The target is the flagellar protein FliT from Silvimonas.

Target sequence: MVAPDMQAVYGEMEACCARMLLSAQSRDWDDFLQTAGRFNEISNTLGDIDWQGMQQDQRETLAMLMRTAQAQIDAIVPLAMARRQELMGSIRSLQTGDKMRRMYGS

Starting nanobody, numbered sequentially along the chain: QVQLVQSGGGLVQAGGSLRLSCAASVRTSSLIFIGWYRQAPGKQRELVADIFGGVLIIYADSGKGRFTISRDNAKNTVYLQMNRLKPEDTAVYYCHAIVNDDEDSDAWGQGTQVTVSS

Here is the predicted structure of the unmutated complex.
Amino acid sequence: MVAPDMQAVYGEMEACCARMLLSAQSRDWDDFLQTAGRFNEISNTLGDIDWQGMQQDQRETLAMLMRTAQAQIDAIVPLAMARRQELMGSIRSLQTGDKMRRMYGS
Amino acid sequence: QVQLVQSGGGLVQAGGSLRLSCAASVRTSSLIFIGWYRQAPGKQRELVADIFGGVLIIYADSGKGRFTISRDNAKNTVYLQMNRLKPEDTAVYYCHAIVNDDEDSDAWGQGTQVTVSS
């Protein structure tokens, strides 16, 4: 197998993070989950980075891609926490309504 | 619907470690959240750790730095590794998942007792 182009692979992973952020901002959670699955597939094909085997411009480009992806992930966290609160509130509301319906009979 | 079957837990001395497991009846990739809650006697159920979208990990402050959530997608299983356990970690631990579907339904595991003696 030919060794993968590390810049291209990390570029695709950064693109996944960017799309996940846009999906979370637009509340498109189906697209978010699909893109997260793609990100996980790519990440599962990676080994350890050989920093010593890279030229300086390659290292700088790769580090920039990783920092950008990390910043996008950091921006997703509060959106995910807000989504969690929203879902837990909705679930509790449905459970309360069902409990009251049972109390009044059927 | 989704079934969550827990294993692990038990009695451990303070400073010890335990690993909890939660096996899901569906692929964990179909769960927008899967994680762990706990409930100590006389207290409300509280979040411990969660995985959002299969990629983001969220930890509550109480276990941060000591607890690690992970998953094995091949086994549809989520783990909670608990290190440097303290008596205040004594609680029933529950696995919880929220499904990404039109109904926003959820499921709870059966619970497992963790008891940390001093």

All structures and effects on binding described here are computational predictions, not measurements.

## Variant 1: I32→R

Swapping I32→R in the binder's CDR1 was predicted to leave binding about the same. Isoleucine had only grazed target W29, L33, R83 and L87, whereas arginine leaned on L33 and brought its positive charge near R83. Binder D101 gained a salt bridge to R83 while other contacts were lost, so gains and costs may have cancelled.

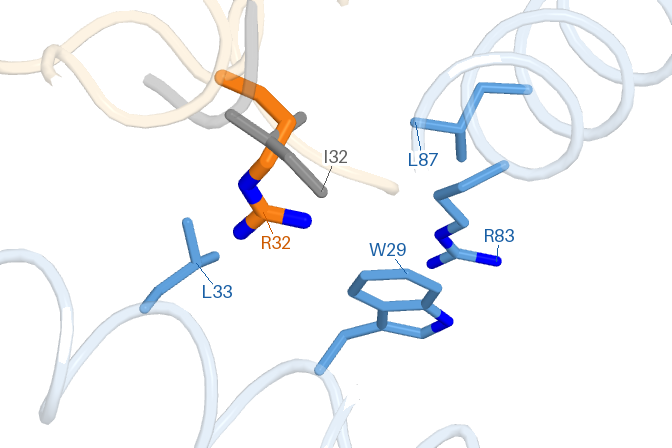
I32→R near target W29, L33, R83 and L87, with the old side chain gray, the new one orange and target residues blue. Each close-up shows one of several predicted models, with close polar atoms joined by dashes; the text goes by what most predictions agree on, which may be fewer bonds.

## Variant 2: D104→G

The CDR3 swap D104→G made no appreciable difference to predicted binding. Aspartate had rested against target L87, while glycine scarcely reached L87 or I91. The aspartate's contact apparently contributed little.

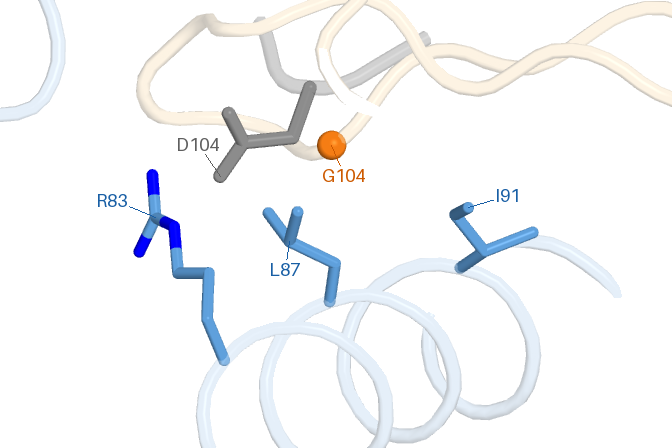
D104→G with target R83, L87 and I91.

## Variant 3: D50→Y

With D50→Y in CDR2, the nanobody was predicted to bind about as well as the baseline. Tyrosine gave up the salt bridge to target R84 and lay against that arginine instead, and binder F52 picked up target R83. Either the new packing compensated or the charge pair was worth little.

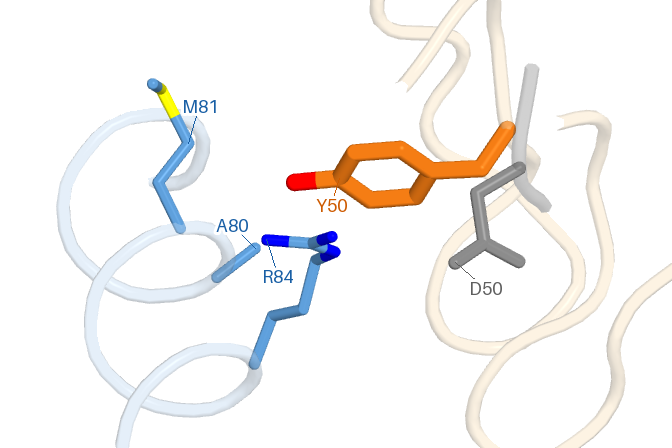
D50→Y beside target A80, M81 and R84.

## Variant 4: F52→I

Predicted binding held steady with F52→I in CDR2. The smaller side chain kept target F32 and A80 but lost W29. Elsewhere, binder F33, V55 and I58 gained contact with target A80, N40 and V77, respectively, perhaps offsetting the missing ring.

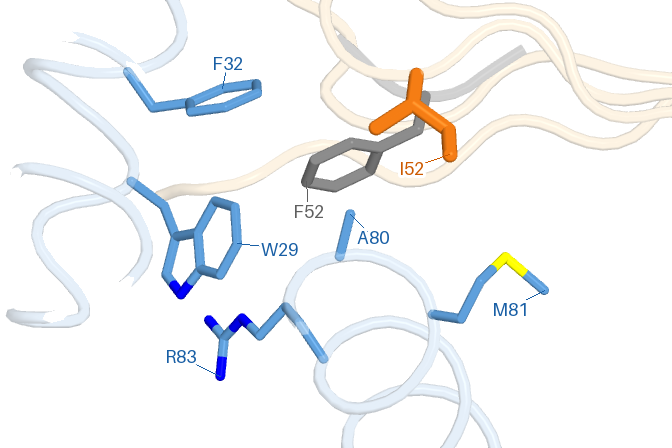
F52→I among target W29, F32, A80, M81 and R83.

## Variant 5: E103→N

E103→N, in CDR3, was predicted to be neutral. Both side chains merely brushed target L94, so removing the charge had little interaction to disturb.

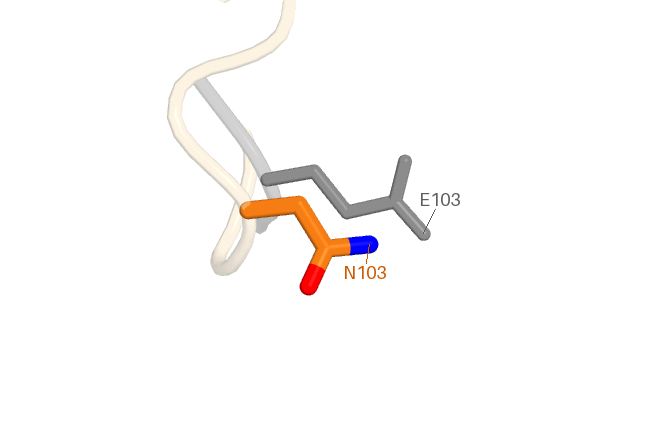
E103→N, with no target residue close enough to draw.

## Variant 6: I58→V

Shortening a CDR2 side chain with I58→V left predicted binding essentially unchanged. Valine sat against target M81 as isoleucine had, suggesting that the extra carbon was dispensable.

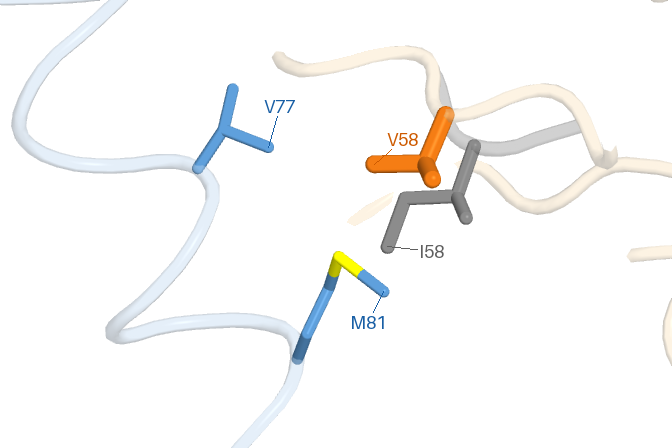
I58→V next to target V77 and M81.

## Variant 7: I32→E

The CDR1 swap I32→E was predicted to boost binding. Where isoleucine had made only glancing contacts, glutamate settled against target L33 and L87 and formed a salt bridge with R83. Arginine had also reached L33 without benefit, so the complementary charge was the likeliest source of the gain. This variant became the baseline.

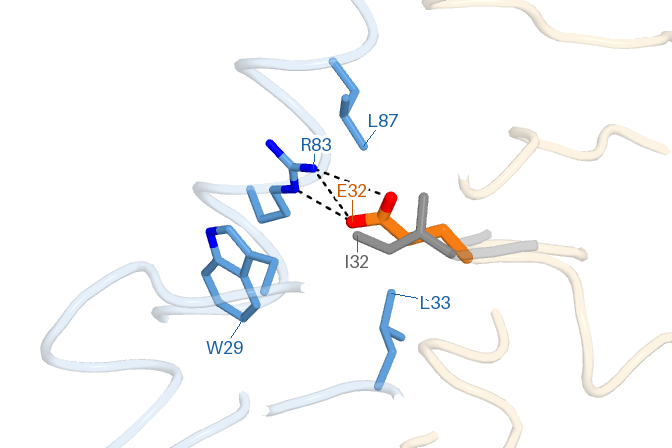
I32→E with target W29, L33, R83 and L87.

## Variant 8: L56→I

Adding L56→I in CDR2 gave a variant predicted to bind more tightly. Leucine had touched target I76 and V77; isoleucine kept both and also reached F32 and I73. The two side chains are equal in size, so branching nearer the backbone probably suited this hydrophobic patch. The swap joined E32 in the baseline.

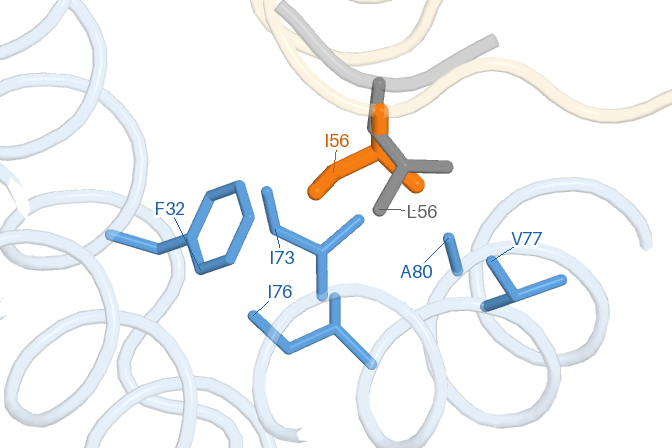
L56→I amid target F32, I73, I76, V77 and A80.

## Variant 9: L31→F

L31→F in CDR1 had no clear effect on predicted binding. Neither residue made consistent contact with the target, so the larger ring added nothing to the interface.

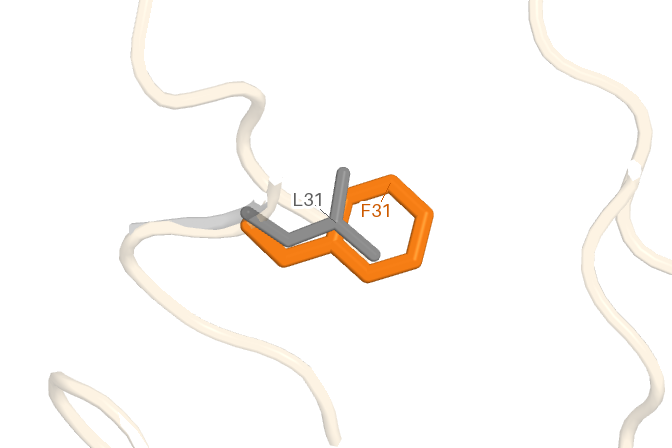
L31→F, with no target residue near enough to show.

## Variant 10: F52→L

With F52→L in CDR2, the nanobody was predicted to bind better. Phenylalanine had spanned target W29, F32, A80 and R83, while leucine kept only F32 and A80. Binder D50 also lost its salt bridge to target R84, though it stayed against that residue.

These contacts did not explain the gain. Isoleucine had reached the same partners without benefit, but in the starting design, so either leucine's shape or the presence of E32 and I56 could have mattered. L52 was carried forward with both.

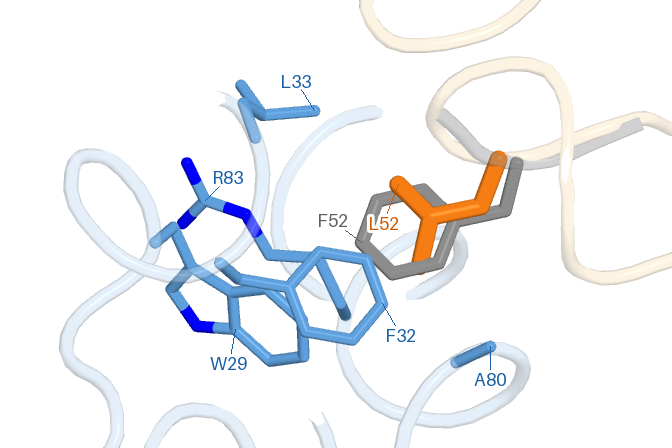
F52→L among target W29, F32, L33, A80 and R83.

## Variant 11: D104→L

The CDR3 swap D104→L was predicted to neither boost nor diminish binding. In this baseline, aspartate only skimmed target I91 and L94, whereas leucine lay along L87, S90 and I91. The chemistry looked suitable, but the added contact brought no evident benefit.

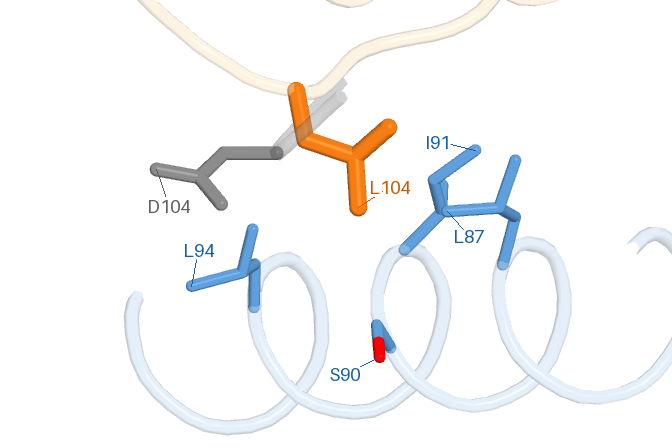
D104→L alongside target L87, S90, I91 and L94.

## Variant 12: I56→L

Reversing the earlier CDR2 swap with I56→L was predicted to diminish binding. Leucine retained target I73, I76 and V77 but lost F32, and the return of the salt bridge between binder D50 and target R84 did not make up the difference. Isoleucine had now been favored in both directions, each time as the residue that reached F32. The baseline kept I56.

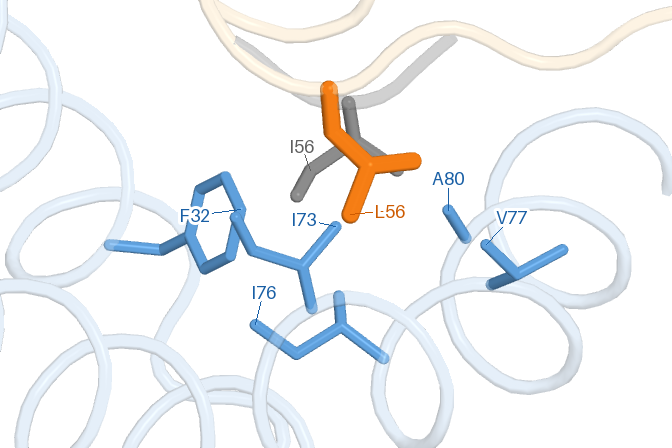
I56→L amid target F32, I73, I76, V77 and A80.

## Variant 13: S105→D

Predicted binding stayed level with S105→D in CDR3. Serine had lightly touched target I91, and aspartate found no stable partner, so little was lost.

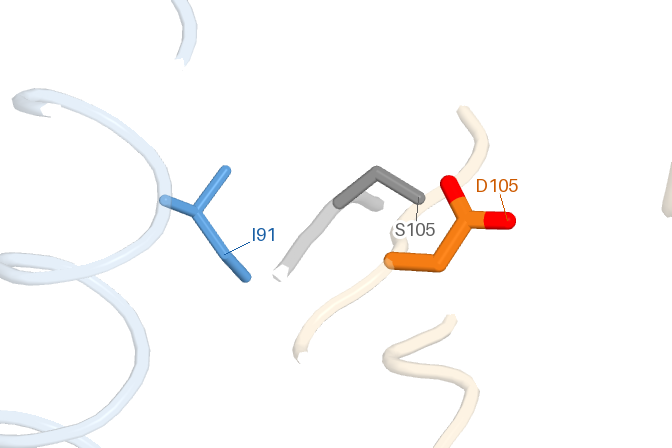
S105→D near target I91.

## Variant 14: E103→V

The E103→V variant was predicted to bind much like the baseline. The CDR3 glutamate had no persistent target contact here, and valine only grazed L94, probably too lightly for its hydrophobicity to count.

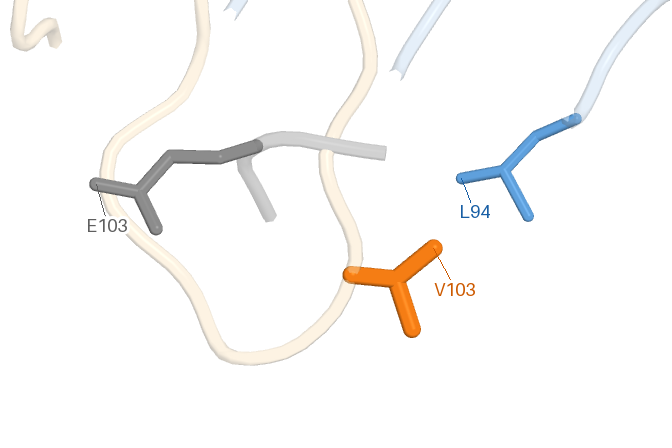
E103→V near target L94, with the old binder superimposed on the new pose.

## Variant 15: D104→N

Replacing the CDR3 acid with its amide, D104→N, did not shift predicted binding appreciably. Asparagine rested on target L87 in place of aspartate's faint contacts with I91 and L94. Together with glycine and leucine, it suggested that neither charge nor size mattered much here.

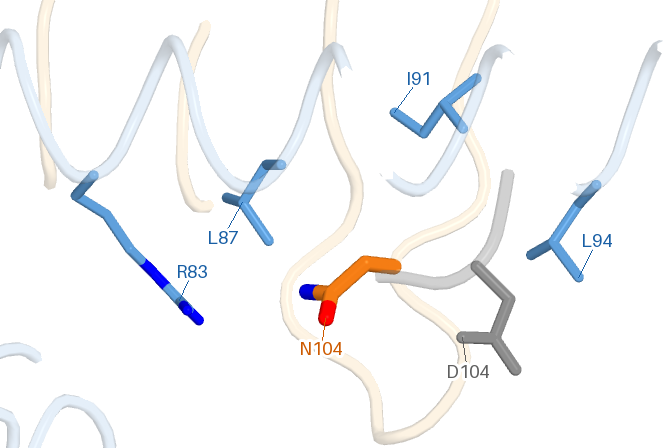
D104→N with target R83, L87, I91 and L94.

## Variant 16: E103→T

E103→T in CDR3 was predicted to leave binding as it was. Threonine just reached target L94, where glutamate had lacked a regular partner. Like asparagine and valine, it stayed at the margin of the interface.

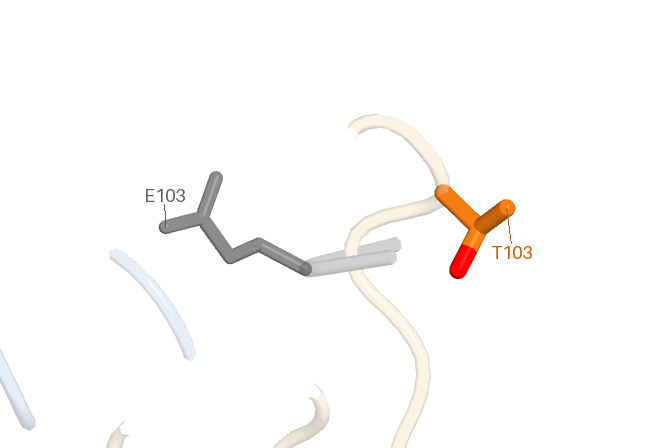
E103→T, with the old binder overlaid on the new pose and no target residue close enough to draw.

## Variant 17: S105→E

With S105→E in CDR3, predicted binding was about equal to the baseline's. Glutamate brushed target I91 as serine had. Binder D102 came near the similarly charged target D30, with no apparent penalty.

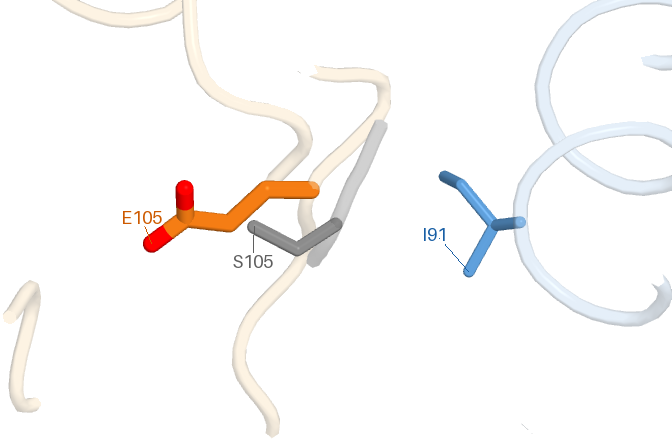
S105→E beside target I91.

## The resulting design

The best design carried I32→E + F52→L + L56→I. It was predicted to bind far better than the starting nanobody, and its interface was modelled with confidence.

Final sequence: QVQLVQSGGGLVQAGGSLRLSCAASVRTSSLEFIGWYRQAPGKQRELVADILGGVIIIYADSGKGRFTISRDNAKNTVYLQMNRLKPEDTAVYYCHAIVNDDEDSDAWGQGTQVTVSS

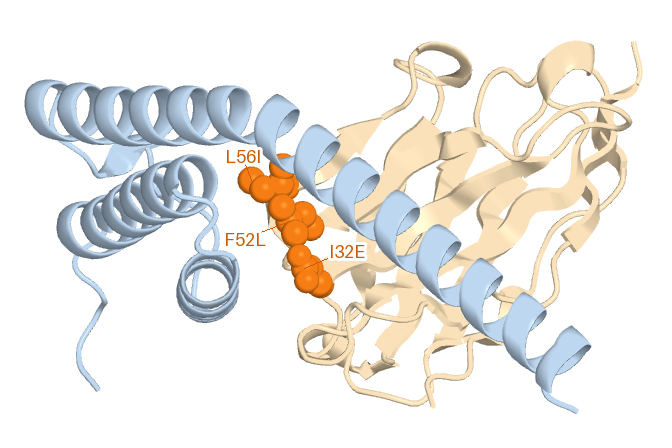
The final complex, with the target pale blue, the binder pale orange and the side chains that differ from the start as orange spheres.

## What the target wants

The predictions favored well-fitted aliphatic side chains against FliT's hydrophobic helical surface, with an acid facing R83. On the binder, that meant glutamate at 32 to pair with target R83, leucine at 52 against target F32 and A80, and isoleucine at 56 against target F32, I73, I76 and V77. Position 58 accepted isoleucine or valine against target M81, and position 50 accepted aspartate or tyrosine beside target R84, where a salt bridge appeared optional.

The remaining contacts were never varied, so their requirements can only be inferred. Hydrophobic binder residues covered much of the site: F33 met target R83, R84 and L87, L47 met R84, V55 met M20, A36 and F39, and I98 met L87 and I91. Binder H96 and N100 rested on target M88 and L33, respectively. Hydrogen bonds ran from binder Y37 to target R84, from the G53 backbone to target N40, and from D106 to target Q95.

The predictions argued against leucine at binder position 56, and arginine at 32 offered none of glutamate's benefit. They also gave little reason to add bulk at 31 or keep varying 103 to 105, where every swap was neutral, even those that added contact.